# Designing a minibinder against retinoic acid receptor responder protein 2

The target is mammalian retinoic acid receptor responder protein 2.

Target sequence: MKCLLISLALWLGTVGTRGTEPELSETQRRSLQVALEEFHKHPPVQLAFQEIGVDRAEEVLFSAGTFVRLEFKLQQTNCPKKDWKKPECTIKPNGRRRKCLACIKMDPKGKILGRIVHCPILKQGPQDPQELQCIKIAQAGEDPHGYFLPGQFAFSRALRTK

Starting binder sequence: SNVTEKEIKDLFDEILEYAEALIKKFPHAKKELDKYMKQLRKLEKEMLKALKENPQKIPEIYLRYHVVKNKIIALGYKLEQ

Structure prediction before any mutation:
Amino acid sequence: MKCLLISLALWLGTVGTRGTEPELSETQRRSLQVALEEFHKHPPVQLAFQEIGVDRAEEVLFSAGTFVRLEFKLQQTNCPKKDWKKPECTIKPNGRRRKCLACIKMDPKGKILGRIVHCPILKQGPQDPQELQCIKIAQAGEDPHGYFLPGQFAFSRALRTK
Amino acid sequence: SNVTEKEIKDLFDEILEYAEALIKKFPHAKKELDKYMKQLRKLEKEMLKALKENPQKIPEIYLRYHVVKNKIIALGYKLEQ
């Protein structure tokens, strides 16, 4: 079976891509693309950025749709921002980096019910109003009179991680 | 403490480069953009000094940076319409 050729190719291919990021579901991959699109709409961003690692990915099913929370890193490339989807863009050495939080909710048909993308260059202090916005996004499309909270994990993170 | 000199320079360089790009595309806005760029360069010096001498001042300087950045971005939207 397995030719030694296949095994050798896997070894060579994986050595240069080793990282600690979680493997993303299809919904999480779509959410990352939504976040990247939103990031590149910011006018001061003039060059494309590539995702260089996903540090955390969380996914919670609600009645109106799926909520995704992503923590990931970006680094500036040598490409114009309009080309952010092109995989051949090379990472700019010493290029600007961003640490990003994205929260996105999609209904079952893929319609975006809410989104926020926050990629600061400077870290703020312990306040993180974007975490509160993520809670609001998780509730998008839900019964406003219900006592439905996001899974305890997502709510606990907003209260406890800082 | 997570603020570095490189991060401060990157912060200001990004918006200054955008202002320069707006001047190139819309030369008639140069006078207003130059005013904002001068304010930003002063704020960068203040933030770099604060990093060395009194980092507790950085949040207030950062707030003033955002005021000027938002004026540049708003002008950019107006010019691009």

All structures and outcomes here come from computation, with nothing measured in a laboratory.

## Helix 2 and the nonpolar side chains of helix 1

Trial 1 makes the mutation L51N in the binder's helix 2, where Leu51 has no stable contact with the target. The mutation is predicted to leave affinity about the same. Asn51 makes no stable contact either, which probably explains the indifference. Elsewhere, binder Lys6 gains a hydrogen bond to the backbone of target Asn94, with no evident benefit. The starting design remains the current lead.

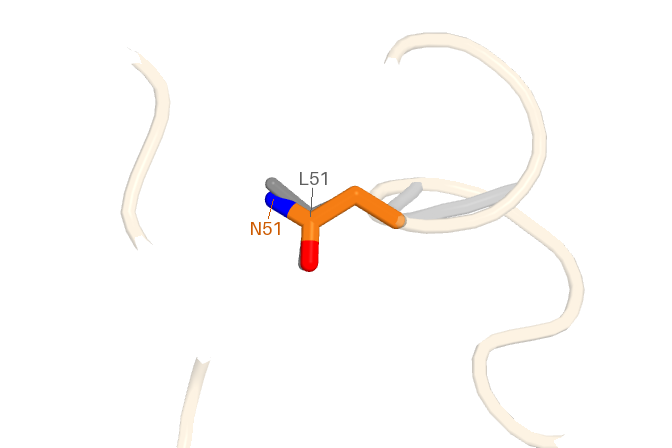
L51N is shown with the old side chain in gray and the new one in orange; target residues, blue in these close-ups, are too distant to appear here. Throughout, dashed lines are the polar contacts of just the one model drawn; the description keeps to bonds found in a majority of the models.

Trial 2 tests I15M in helix 1, where binder Ile15 rests against target Pro44. For this variant, predicted affinity rises relative to the current lead. Met15 rests against the same proline, so the contacts alone do not explain the gain. One possibility is that the flexible, unbranched methionine settles against the ring more comfortably than isoleucine, which branches next to the backbone. I15M is carried forward.

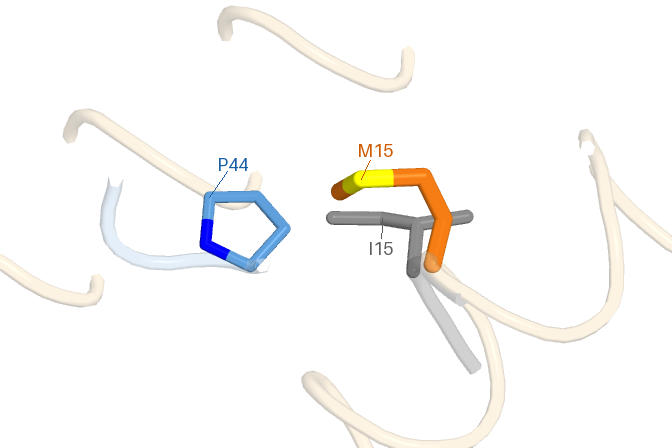
I15M is shown with target Pro44.

Trial 3 combines L11G+A21V, both in helix 1. Binder Leu11 packs against target Ile121 and Leu122, while Ala21 only grazes target Gln46. In the prediction, this variant's engagement with the target intensifies. Gly11 hardly reaches the two hydrophobic residues, and Val21 still only grazes Gln46. Around them, however, binder Phe12 now meets target Leu122, Pro59 meets Gln124, and Tyr62 meets Lys123 while giving up a hydrogen bond to the Leu122 backbone. Removing the leucine may let this target loop settle differently, but neither mutation is tested alone. Both enter the current lead.

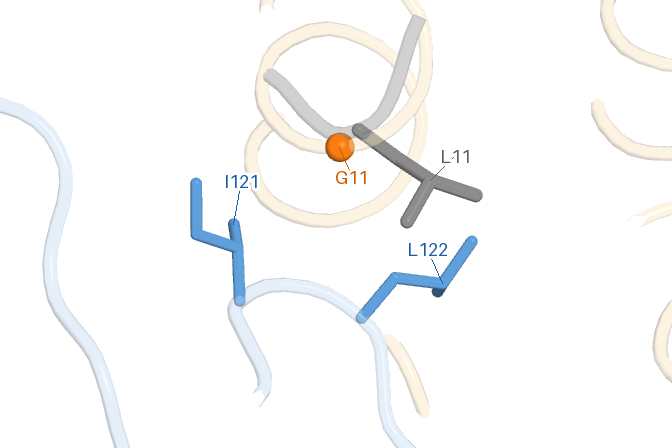
L11G is shown with target Ile121 and Leu122.

Trial 4 introduces G11M+N54E+K69E. Binder Gly11 only brushes target Ile121 and Leu122, and neither Asn54, in a loop, nor Lys69, in helix 3, has a lasting target contact. Once these mutations are introduced, the modelled interaction strengthens.

Met11 packs against both Ile121 and Leu122. Binder Ile8 also reaches Leu122, Asp10 reaches Ile121, and Tyr62 recovers its backbone hydrogen bond, while the contacts of Phe12 and Met47 with Leu122 and of Tyr62 with Lys123 disappear. Methionine may fill the space without constraining the loop. The new glutamates make no stable contacts, but their negative charge could suit a site rich in arginine and lysine. The credit cannot be divided, and all three mutations are carried forward.

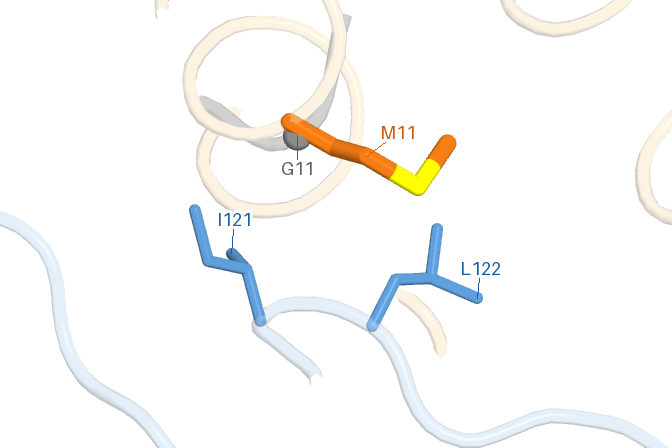
G11M is shown with target Ile121 and Leu122.

## Helix 1 opposite the target's Arg96 and Arg98

Trial 5 tests S1Q+E14V+Y77L. Binder Ser1 lightly touches target Gln124, and Tyr77 in helix 3 lies against Pro43. Glu14 packs against target Pro44 and Ile121 and forms a salt bridge with Arg98. These mutations severely compromise predicted affinity.

Gln1 and Leu77 keep their predecessors' contacts, and binder Val3 gains one with Gln124. Val14 lies against Arg96 and Ile121, without the Pro44 contact or the salt bridge. Further along helix 1, the Lys6 hydrogen bond to target Asn94, the Glu7 salt bridge to Lys99 and the Ile8 packing on Leu122 all vanish. Position 14 is the natural suspect, although this trial cannot establish that. The variant is set aside.

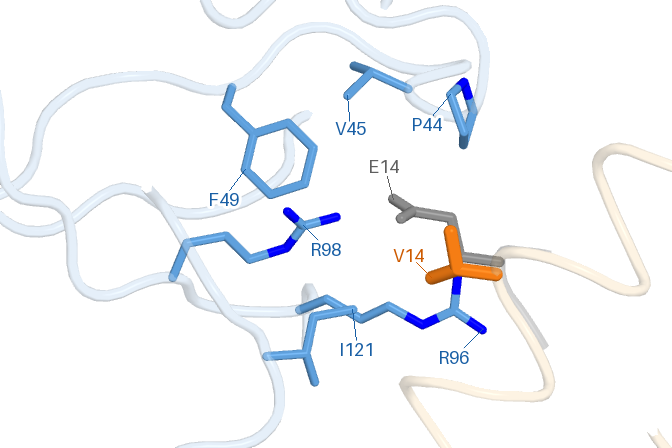
E14V is shown with target Pro44, Val45, Phe49, Arg96, Arg98 and Ile121.

Trial 6 makes E14I alone, replacing the binder glutamate that touches target Pro44 and Ile121 and pairs with Arg98. Predicted affinity falls steeply relative to the current lead. Like valine, Ile14 lies against Arg96 and Ile121, and the same Lys6, Glu7 and Ile8 contacts are lost. A new salt bridge from binder Asp10 to Arg96 does not compensate. A change at position 14 is therefore enough to do the damage, probably because a branched hydrocarbon can neither pair with Arg98 nor reach Pro44 as glutamate does. Glu14 stays.

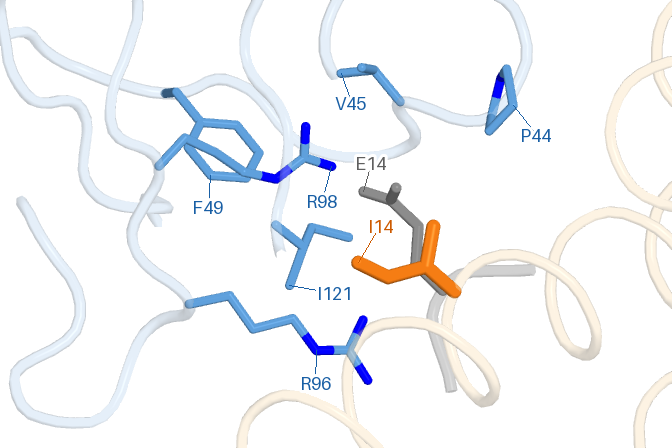
E14I is shown with target Pro44, Val45, Phe49, Arg96, Arg98 and Ile121.

Trial 7 combines D10M+M11I. Binder Asp10 sits against target Arg96 and Ile121, and Met11 against Ile121 and Leu122. The variant's engagement with the target is predicted to fade sharply. Both new side chains keep the old partners, yet the Lys6, Glu7 and Ile8 contacts go again. Removing a negative charge beside Arg96, or putting a stiffer side chain at position 11, might shift the helix, and the trial cannot distinguish these explanations. Neither mutation is kept.

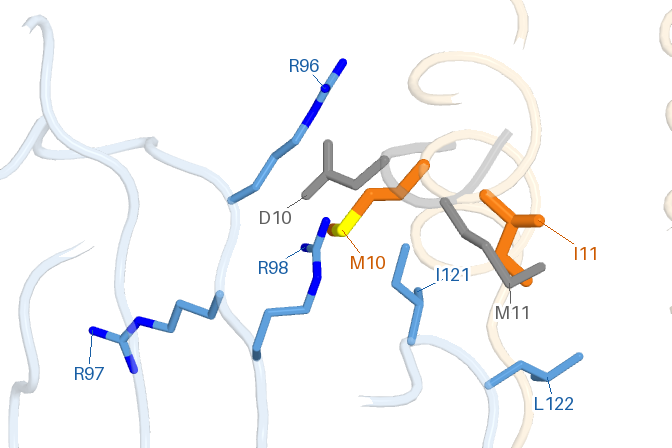
D10M+M11I is shown with target Arg96, Arg97, Arg98, Ile121 and Leu122.

Trial 8 tests D10H by itself, changing the binder aspartate that lies against target Arg96 and Ile121. Once it is introduced, the modelled interaction weakens greatly. His10 touches Arg96 but no longer Ile121. Binder Met47 gains a contact with Leu122, while Lys6, Glu7 and Ile8 lose their holds on Asn94, Lys99 and Leu122. Asp10 has no salt bridge in the current lead, but a small acidic group may still fit this positively charged neighborhood better than a larger, mostly neutral ring. Asp10 stays.

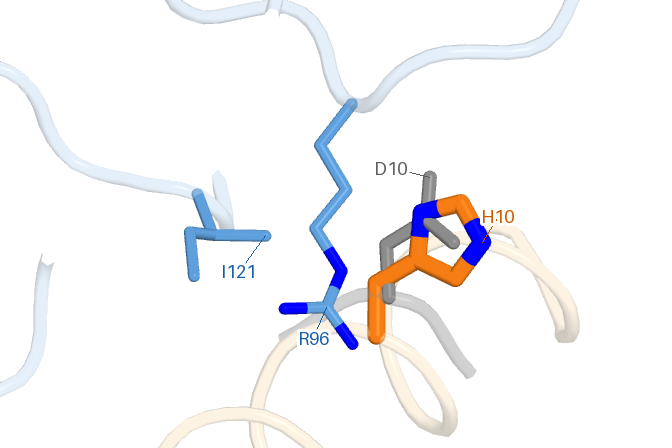
D10H is shown with target Arg96 and Ile121.

## The binder's amino-terminal stretch and its neighbors

Trial 9 introduces V3I+E7D+V68I. Binder Val3, in the opening loop, touches target Leu122, Glu7 forms a salt bridge with Lys99, and Val68 in helix 3 has no stable target contact. Together the mutations compromise predicted affinity. Ile3 still touches Leu122, which Met47 now reaches too, and Ile68 remains out of contact. Asp7 lies against Leu122 instead of pairing with Lys99. Aspartate is one methylene shorter than glutamate and may not span the gap, though the other mutations could contribute. The current lead is unchanged.

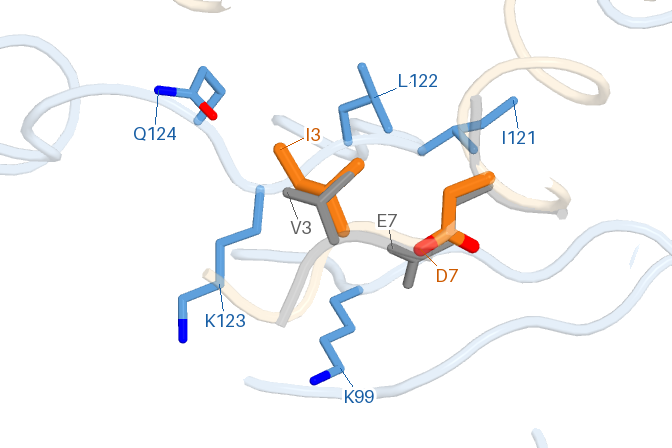
E7D and V3I are shown with target Lys99, Ile121, Leu122, Lys123 and Gln124.

Trial 10 pairs D10E+P59Q. Binder Asp10 contacts target Arg96 and Ile121, and Pro59 in helix 3 rests against Gln124. For this variant, predicted affinity drops far below that of the current lead.

Glu10 keeps both partners, whereas Gln59 only skims Gln124 and Gly125. Binder Glu7 switches from target Lys99 to Lys123, Val3 reaches Gln124 and Ile73 reaches Pro43, but the Lys6 hydrogen bond to Asn94 and the Ile8 packing are lost. Methionine, histidine and glutamate are all larger than aspartate, so size may matter at position 10 as well as charge. Losing the proline could also be responsible. Both mutations are dropped.

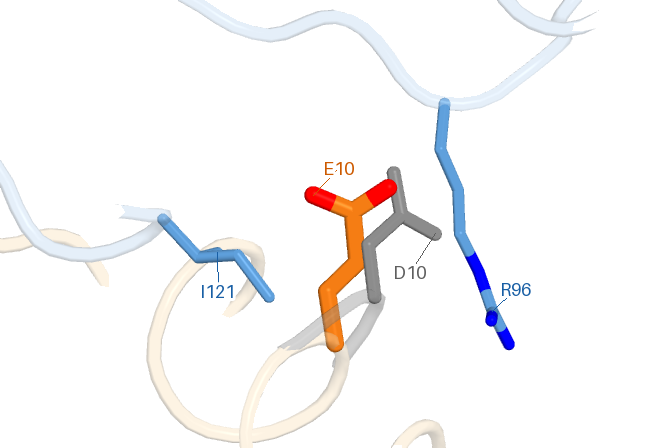
D10E is shown with target Arg96 and Ile121.

Trial 11 makes E14W, again replacing the binder residue that lies against target Pro44 and Ile121 and pairs with Arg98. Engagement with the target is predicted to fade, though less than with valine or isoleucine.

Trp14 spreads across Pro44, Val45, Phe49, Arg96 and Ile121. Binder Asp10 forms salt bridges with Arg96 and Arg98, and Met47 reaches Leu122. However, the Lys6 bond to Asn94, the Glu7 bridge to Lys99 and the contact of binder Ile58 with Gln124 are lost. The broad ring and the new bridges may partly offset the missing glutamate, but wider contact does not guarantee a better fit. Glu14 is retained.

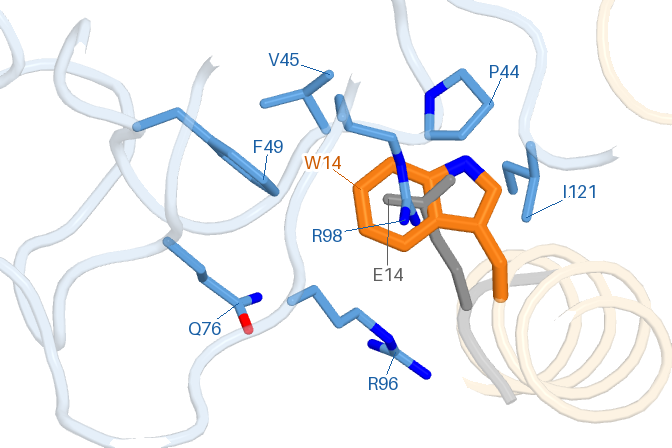
E14W is shown with target Pro44, Val45, Phe49, Gln76, Arg96, Arg98 and Ile121.

Trial 12 tests K6E+E7D. Binder Lys6 lies against target Asn94 and hydrogen bonds to the backbone of Asn94 and Gly95, while Glu7 pairs with Lys99. With these mutations, the modelled interaction weakens drastically. Glu6 has no stable contact, and Asp7 touches Ile121 instead of Lys99. Binder Ile8 loses Leu122, and Asp10 and Glu14 both lose Ile121. Lysine can donate hydrogen bonds to backbone carbonyls and glutamate cannot, so the pair plausibly releases neighboring anchors at once. Adding negative charge is evidently no general recipe for this site. The variant is discarded.

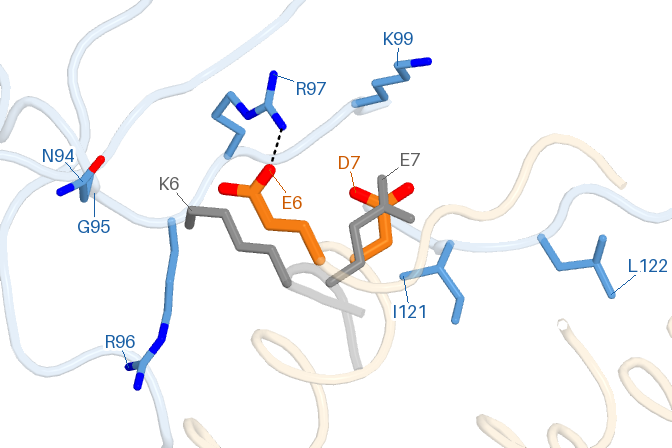
K6E+E7D is shown with target Asn94, Gly95, Arg96, Arg97, Lys99, Ile121 and Leu122.

## Helix 2 and the charged side chains of helix 1

Trial 13 applies L51N to the current lead, in which binder Leu51 still has no lasting target contact. The mutation essentially spares predicted affinity. Asn51 also stays clear of the target, and the agreement with trial 1 suggests that this position contributes little to recognition. Leu51 remains.

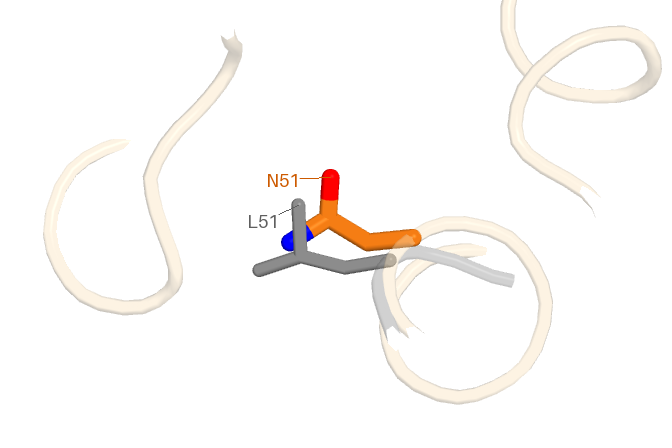
L51N is shown with no target residue near enough to be drawn.

Trial 14 combines E7D+E17F+V21I. Binder Glu7 and Glu17 form salt bridges with target Lys99 and Arg96, respectively, and Val21 grazes Gln46. Predicted affinity falls sharply relative to the current lead.

Phe17 packs against Gln46, which Ile21 only grazes. Binder Asp7 and Asp10 now pair with Arg96, while the Lys6 bond to Asn94 and the packing of Ile8 on Leu122 and Asp10 on Ile121 are lost. Without Glu17, Arg96 may turn to other acids and disturb the fit, although no mutation is isolated here. In none of its trials does Asp7 pair with Lys99. The current lead stands.

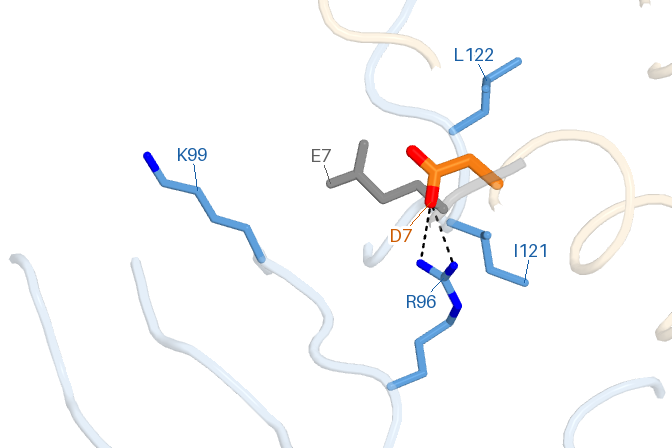
E7D is shown with target Arg96, Lys99, Ile121 and Leu122.

Trial 15 makes E7R alone, reversing the charge of the binder residue that pairs with target Lys99. The variant's engagement with the target is expected to fade. Arg7 hydrogen bonds to the backbone of target Arg97 and Ile121, but the salt bridge is gone and binder Asp10 loses Ile121. The new bonds apparently do not repay the cost of putting a positive charge near Lys99. Glu7 is kept.

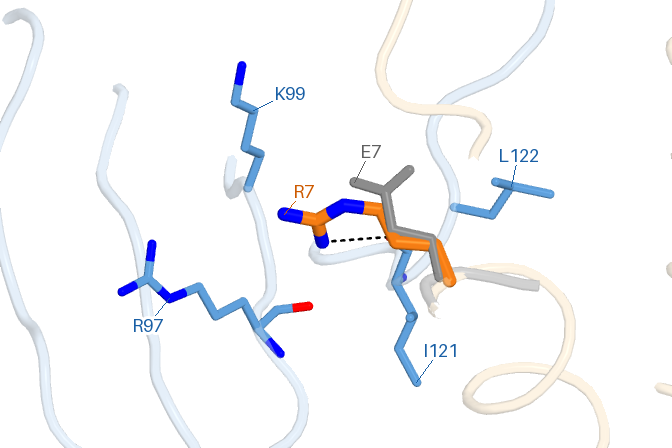
E7R is shown with target Arg97, Lys99, Ile121 and Leu122.

## The interface as a whole

The best design is the one from trial 4, which differs from the start by L11M+I15M+A21V+N54E+K69E. It is predicted to bind far better than the starting design, and its interface is modelled with confidence.

Final binder sequence: SNVTEKEIKDMFDEMLEYAEVLIKKFPHAKKELDKYMKQLRKLEKEMLKALKEEPQKIPEIYLRYHVVENKIIALGYKLEQ

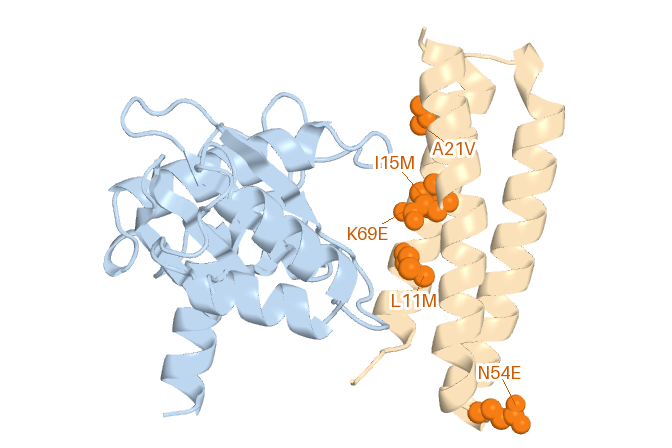
The final complex is shown with the target in pale blue, the binder in pale orange and the side chains that differ from the start as orange spheres.

The predictions favor a binder that covers two nonpolar patches on the target. Target Pro43 and Pro44 are met by binder Met15, Tyr18, Ile73 and Tyr77, with methionine preferred over isoleucine at position 15. Target Ile121 and Leu122 are covered by binder Val3, Ile8, Met11 and Tyr62, and Tyr62 joins Ile58 and Pro59 against Gln124. Flexible methionine appears to suit position 11, though it is never tested alone, and several of these residues are never varied.

The predictions also favor precisely placed charges along the binder's helix 1: Lys6 to bond with the backbone of target Asn94 and Gly95, a compact Asp10 beside Arg96, and glutamates at positions 7, 14 and 17 to pair with Lys99, Arg98 and Arg96. The evidence from single mutations is at positions 7, 10 and 14. The predictions argue against shortening or reversing the acid at 7, enlarging the residue at 10, or making 14 hydrophobic, and more tentatively against an acid at 6 or an aromatic ring at 17. Every large predicted loss also removes the Lys6 bond to Asn94 and the Ile8 packing on Leu122, which suggests that the modelled interface depends on keeping this whole stretch of helix seated.